Residue replacements in a minibinder against a cyclic nucleotide-binding domain protein

The binder covers a largely hydrophobic patch on a cyclic nucleotide-binding domain-containing protein from unclassified Candidatus Gracilibacteria. Phenylalanines and leucines form its middle, and polar and charged residues line its rim. The 67-residue binder meets this surface with its second and third helices. All structures here are modelled, and every effect on binding comes from calculation, not experiment.

Target sequence: MNILNGIKLLSDLSKKDLENLSLFCQLKKMKKGEILFKEGDEANAMYILKSGNFEIRKRINGSDVILGNVEAEEILGEMALFGNDNKRMATAISKEDSELVTILSFSIKDLANKNPILLEKIKDIINDRIIDNKIVETTLN

Starting binder sequence: DEVEKEVKFFFKLAEEFLKRPITYKEMEALYILVKKLVEKADEKTKRRAVRAFNRVFKKFMEQRKKQ

1. The first step changes binder lysine 35 to histidine, phenylalanine 57 to tyrosine and lysine 65 to arginine. Lys35 touches target Phe24 and pairs with Asp110, Phe57 lies against target Phe24, Cys25, Gln26, Thr102 and Leu104, and Lys65 sits near target Lys28. The variant is predicted to bind worse than the start. It has no reliable pose, so contacts cannot explain why.

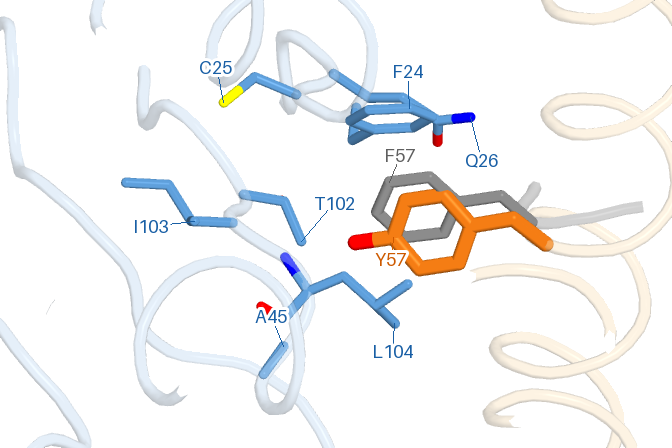
Binder phenylalanine 57 (gray, old) to tyrosine (orange, new), with target residues including Phe24, Gln26 and Leu104 in blue. Only one of the repeated predictions is pictured each time, with dashes for its possible hydrogen bonds; the description keeps to bonds found in a majority of the models.

2. Again from the start, glutamate 28 goes to arginine and valine 38 to asparagine. These second-helix residues touch target Phe106 and Leu23, respectively. A much weaker binder is expected. Its placement is uncertain, though a polar amide may suit Leu23 poorly.

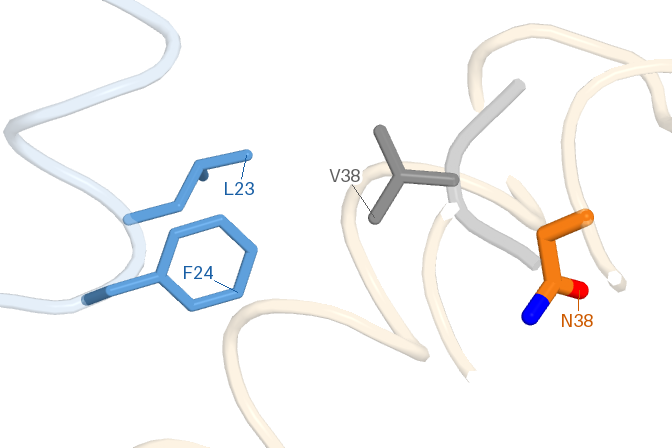
Valine 38 to asparagine, overlaid on the earlier pose beside target Leu23 and Phe24.

3. The replacements are methionine 27 to leucine and phenylalanine 57 to tryptophan. Met27 touches target Leu104 and Phe106, while Phe57, on the third helix, spans target Phe24 and the neighbouring strands. This design is predicted to bind better, and both replacements are kept. Leu27 touches only Phe106, but Trp57 adds contact with target Ile103 and a hydrogen bond to Asn44. The larger ring probably fills its site more fully, although its effect is not isolated.

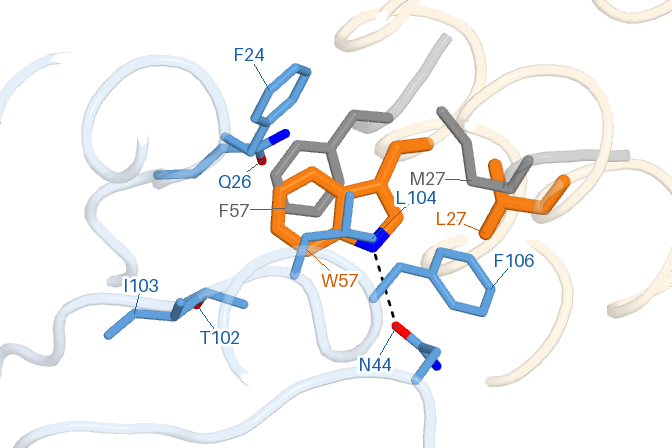
Phenylalanine 57 to tryptophan and methionine 27 to leucine, with target Asn44, Ile103, Leu104 and Phe106.

4. Leucine 27 to phenylalanine and valine 34 to leucine enlarge side chains resting on target Phe106 and Phe24, respectively. The result is expected to be a weaker binder than the best design so far. Phe27 also reaches target Leu104 and Leu34 keeps its partner, but binder Tyr24, Tyr31 and Val38 each lose contact with part of the target. The extra bulk may shift the second helix.

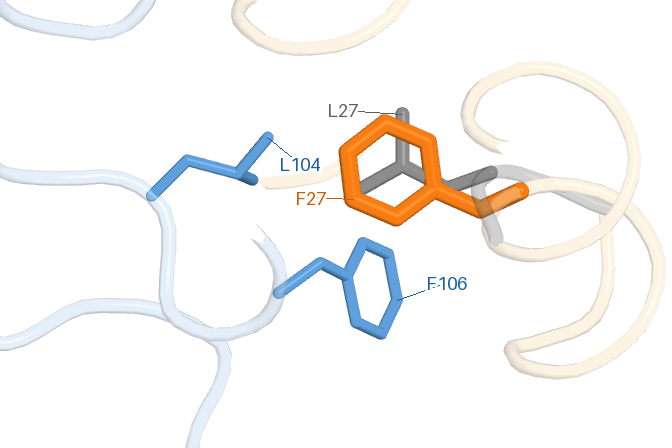
Leucine 27 to phenylalanine, beside target Leu104 and Phe106.

5. This step takes tyrosine 31 to serine and valine 38 to isoleucine. Tyr31 lies across target Phe24, Leu104, Phe106 and Ser107 and hydrogen-bonds to Asp110, while Val38 touches target Leu23. Binding is predicted to be far worse. Ile38 reaches target Leu23 and Phe24, but Ser31 retains only Phe106. Losing the central aromatic ring is the likelier cause.

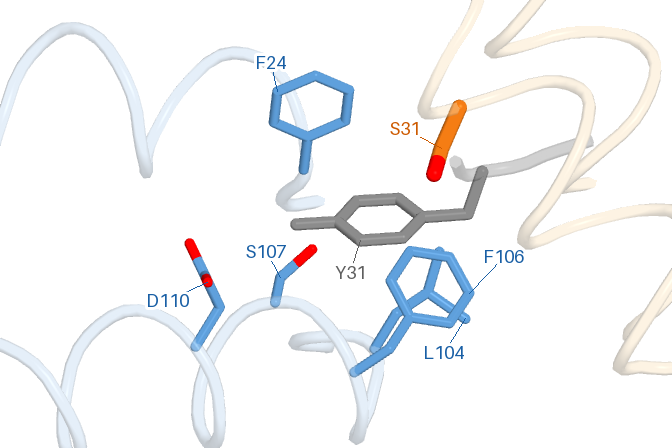
Tyrosine 31 to serine, among target Phe24, Leu104, Phe106, Ser107 and Asp110.

6. Lysine 35, salt-bridged to target Asp110, goes to proline, and phenylalanine 53, against target Phe24 and Leu104, goes to glutamine. The variant is expected to be a far weaker binder. No dependable pose emerges. Proline may disrupt the second helix, and glutamine would put a polar group on a hydrophobic surface.

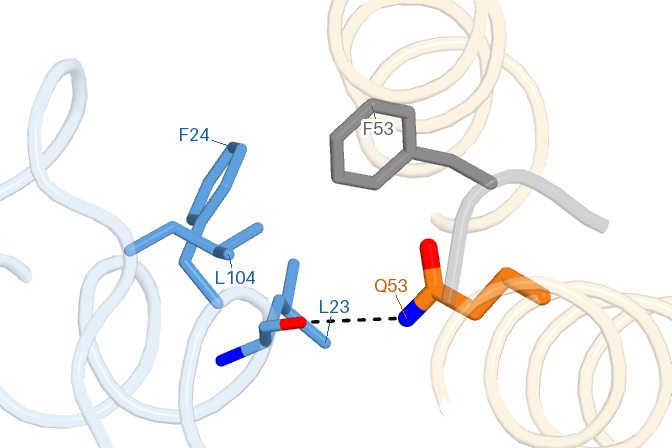
Phenylalanine 53 to glutamine, with target Leu23, Phe24 and Leu104.

7. Tyrosine 24 to phenylalanine, valine 34 to alanine and phenylalanine 60 to tryptophan come together. Tyr24 touches target Glu42, Asn44 and Phe106 and hydrogen-bonds to Asn86. Val34 meets target Phe24, and Phe60 meets target Asn44. A stronger binder is expected, and all three carry forward. Binder Phe24 now rests on target Asn44, Leu104 and Phe106, while Ala34 and Trp60 keep the old partners. Binder Val38 gains target Phe24 and Phe53 gains target Phe106, though Trp57 loses its hydrogen bond. Together the replacements may seat the helices better on the hydrophobic patch.

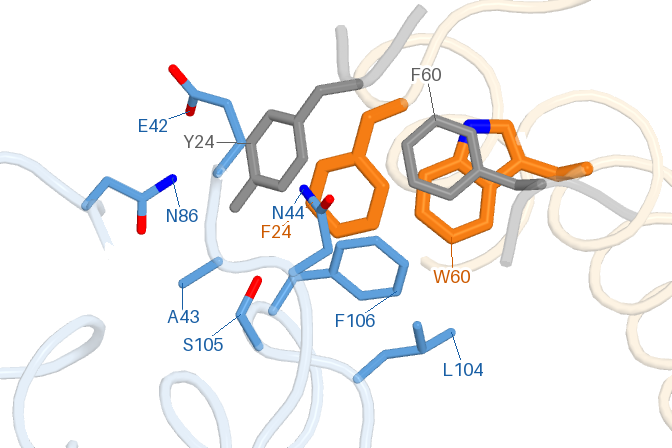
Tyrosine 24 to phenylalanine and phenylalanine 60 to tryptophan, near target Glu42, Asn44, Asn86, Leu104 and Phe106.

8. Next come binder phenylalanine 24 to tryptophan and arginine 64 to asparagine. The phenylalanine contacts target Asn44, Leu104 and Phe106, and Arg64 hydrogen-bonds to Asn44. The pair is predicted to bind worse. Trp24 keeps the same neighbours, but Asn64 makes no lasting contact and binder Tyr31 loses its bond to target Asp110. The bigger ring may nudge the helix.

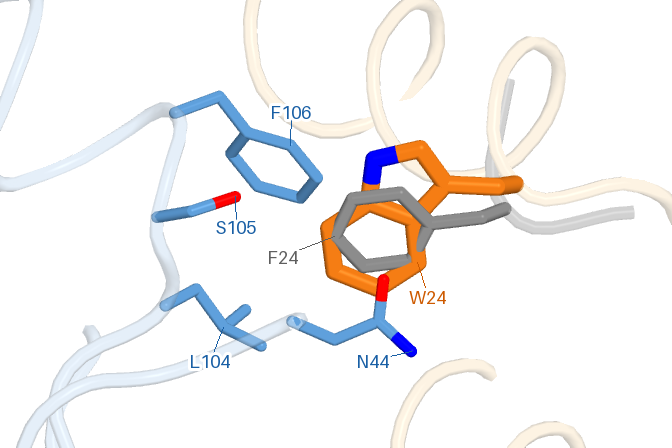
Binder phenylalanine 24 to tryptophan, with target Asn44, Leu104 and Phe106.

9. The step changes binder phenylalanine 24 to leucine, leucine 27 to phenylalanine and glutamate 28 to arginine, all residues that touch target Phe106. It is expected to give a much weaker binder. All three still meet Phe106, but contact with target Leu104 passes from position 24 to 27, and Tyr31 loses its bond to target Asp110. These modest shifts do not fully explain so large a drop.

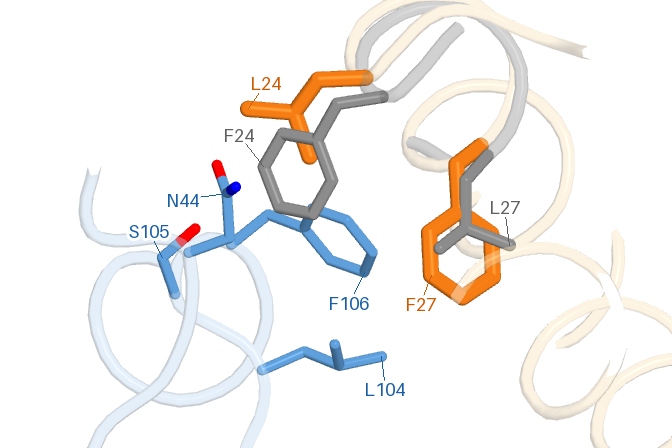
Binder phenylalanine 24 to leucine and leucine 27 to phenylalanine, around target Leu104 and Phe106.

10. Glutamate 28 goes to leucine and phenylalanine 53 to tryptophan. Both touch target Phe106, and Phe53 also meets target Phe24 and Leu104. The design is predicted to bind worse. The new residues keep those partners and binder Leu27 gains Leu104, so the contacts offer no clear reason.

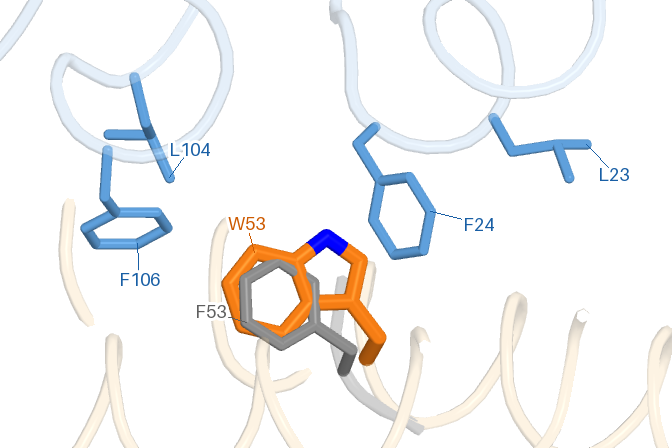
Phenylalanine 53 to tryptophan, among target Leu23, Phe24, Leu104 and Phe106.

11. Glutamate 28 to leucine is now combined with lysine 35 to glutamate and arginine 64 to valine. The old residues engage target Phe106, Asp110 and Asn44, in that order. Predicted binding is far worse. Leu28 stays on Phe106, Val64 has no stable partner, and Tyr31 loses its bond to Asp110. Glu35 turns a salt bridge into a meeting of negative charges, which probably contributes to the loss.

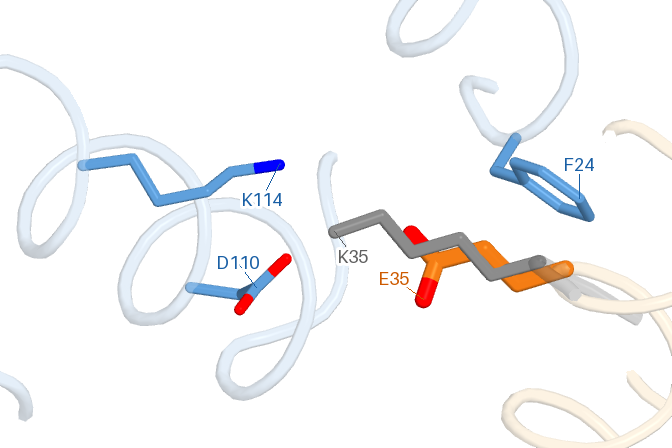
Lysine 35 to glutamate, near target Phe24, Asp110 and Lys114.

12. Binder phenylalanine 24 goes to glutamine and leucine 27 to asparagine. Both lie against target Phe106, and the phenylalanine also covers Asn44 and Leu104. This is expected to be a far weaker binder. Gln24 holds no steady contact, Asn27 remains by Phe106, and Tyr31 again loses its hydrogen bond. The amides likely cover this nonpolar surface poorly.

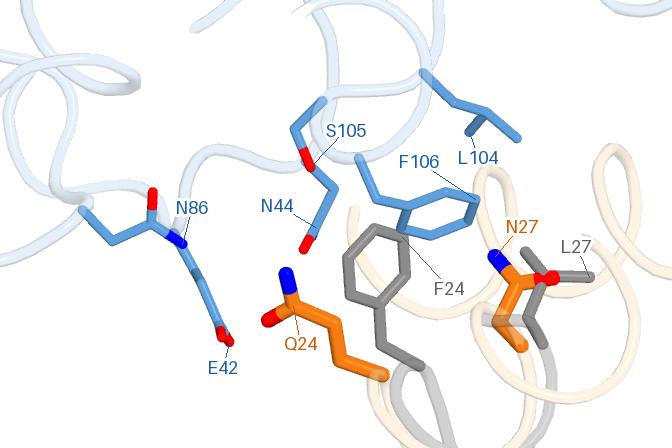
Binder phenylalanine 24 to glutamine and leucine 27 to asparagine, with target Asn44, Leu104 and Phe106.

13. The replacements are tyrosine 31 to tryptophan and lysine 58 to serine. Tyr31 touches target Phe24, Phe106 and Ser107 and hydrogen-bonds to Asp110, while Lys58 has no consistent partner. The design is predicted to bind better and becomes the best design so far. Trp31 lies against all of the tyrosine's partners without the hydrogen bond, and Ser58 forms one with target Gln26. The broader ring, the new polar contact or both may account for the gain.

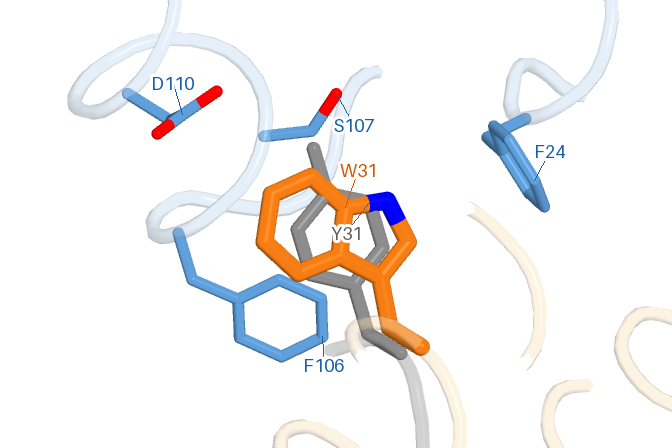
Tyrosine 31 to tryptophan, among target Phe24, Phe106, Ser107 and Asp110.

14. This step takes binder phenylalanine 24 to glutamine, lysine 35 to arginine and glutamate 39 to isoleucine. The phenylalanine covers target Asn44, Leu104 and Phe106, Lys35 pairs with target Asp110, and Glu39 grazes target Asn20. A weaker binder is expected. Arg35 preserves the salt bridge and reaches target Phe24, but Gln24 only brushes the surface and Ile39 finds no lasting contact. Removing the ring at 24 is a plausible cause.

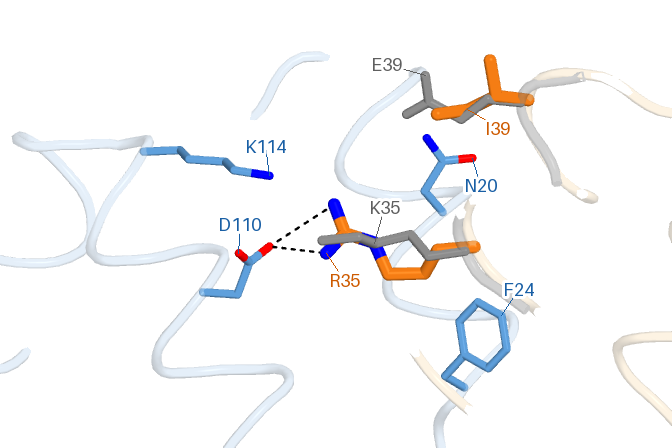
Lysine 35 to arginine and glutamate 39 to isoleucine, near target Asn20, Phe24, Asp110 and Lys114.

15. Lysine 35 goes to phenylalanine and arginine 64 to glutamate. Lys35 pairs with target Asp110 near the like-charged Lys114, and Arg64 bonds to target Asn44. The variant is predicted to bind about equally well and is not kept. Phe35 rests on target Asn20 and Phe24, while Glu64 is disengaged. New packing and relief of repulsion may offset the lost polar contacts, neither of which appears essential.

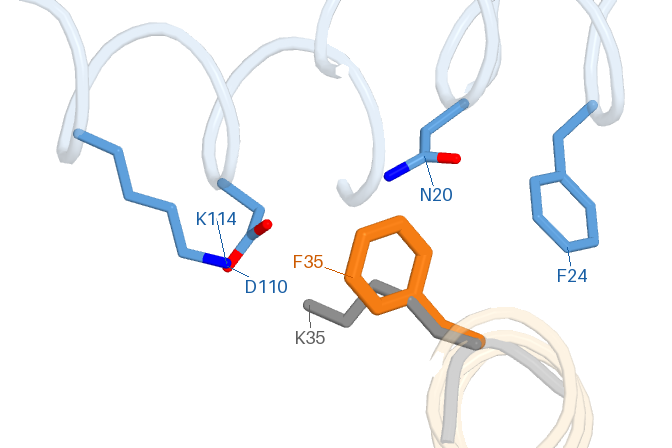
Lysine 35 to phenylalanine, near target Asn20, Phe24, Asp110 and Lys114.

16. Phenylalanine 53, against target Phe24, Leu104 and Phe106, goes to lysine, as does arginine 64, the partner of target Asn44. The design is predicted to bind worse. Lys53 keeps target Phe24 and hydrogen-bonds to the backbone of Leu23 but leaves Leu104 and Phe106. Lys64 merely skims target Glu42 and Asn44. The new bond probably cannot repay the lost aromatic packing.

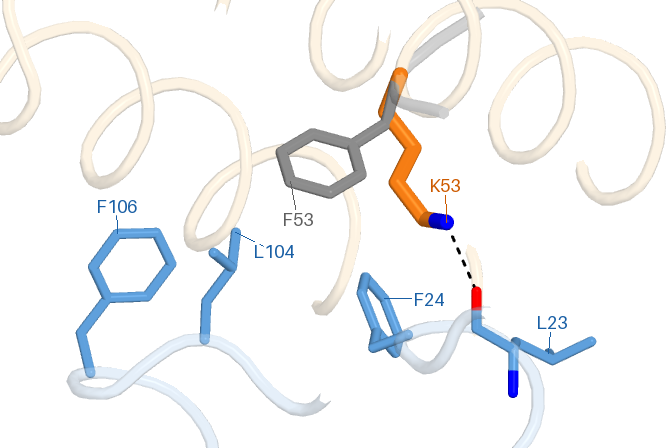
Phenylalanine 53 to lysine, among target Leu23, Phe24, Leu104 and Phe106.

17. Binder phenylalanine 24 goes to tyrosine and arginine 64 to threonine. Both contact target Asn44, and the ring also covers Leu104 and Phe106. The result is expected to be a weaker binder. Tyr24 hydrogen-bonds to the backbone of target Phe106 but leaves Leu104, and Thr64 has no persistent contact. The hydroxyl may draw the ring off its hydrophobic seat, though either replacement could be responsible.

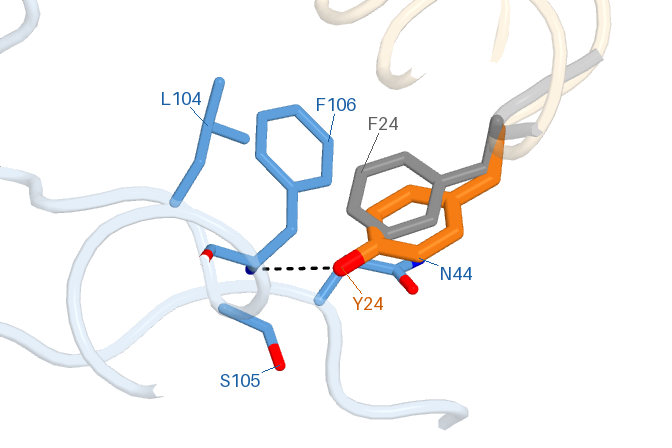
Binder phenylalanine 24 to tyrosine, with target Asn44, Leu104, Ser105 and Phe106.

The best design overall comes from step 13 and is predicted to bind far better than the start, with a confidently modelled interface. Its new residues are Phe24, Leu27, Trp31, Ala34, Trp57, Ser58 and Trp60.

Final binder sequence: DEVEKEVKFFFKLAEEFLKRPITFKELEALWILAKKLVEKADEKTKRRAVRAFNRVWSKWMEQRKKQ

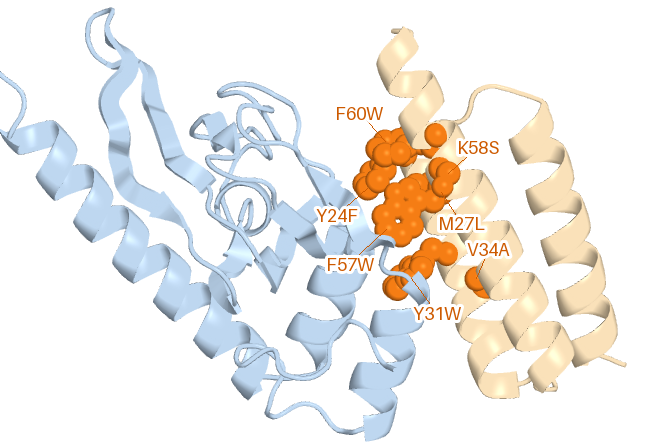
The final complex, with the target in pale blue, the binder in pale orange and side chains that differ from the start as orange spheres.

The predictions favor aromatic cover for target Phe24, Leu104 and Phe106, supplied by phenylalanine at binder positions 24 and 53 and tryptophan at 31 and 57. Around these they favor modest nonpolar residues in binder Leu27, Ala34 and Val38. At the rim, Ser58 meets target Gln26, Trp60 and Arg64 meet target Asn44, and position 35 appears to accept either a salt-bridging lysine or a phenylalanine. Because the replacements come in groups, each preference is an inference. Designs fare worse in prediction with polar residues in place of the rings at 24, 31 or 53, larger side chains at 24, 27, 34 or 53, leucine or arginine instead of Glu28, or proline or glutamate at 35.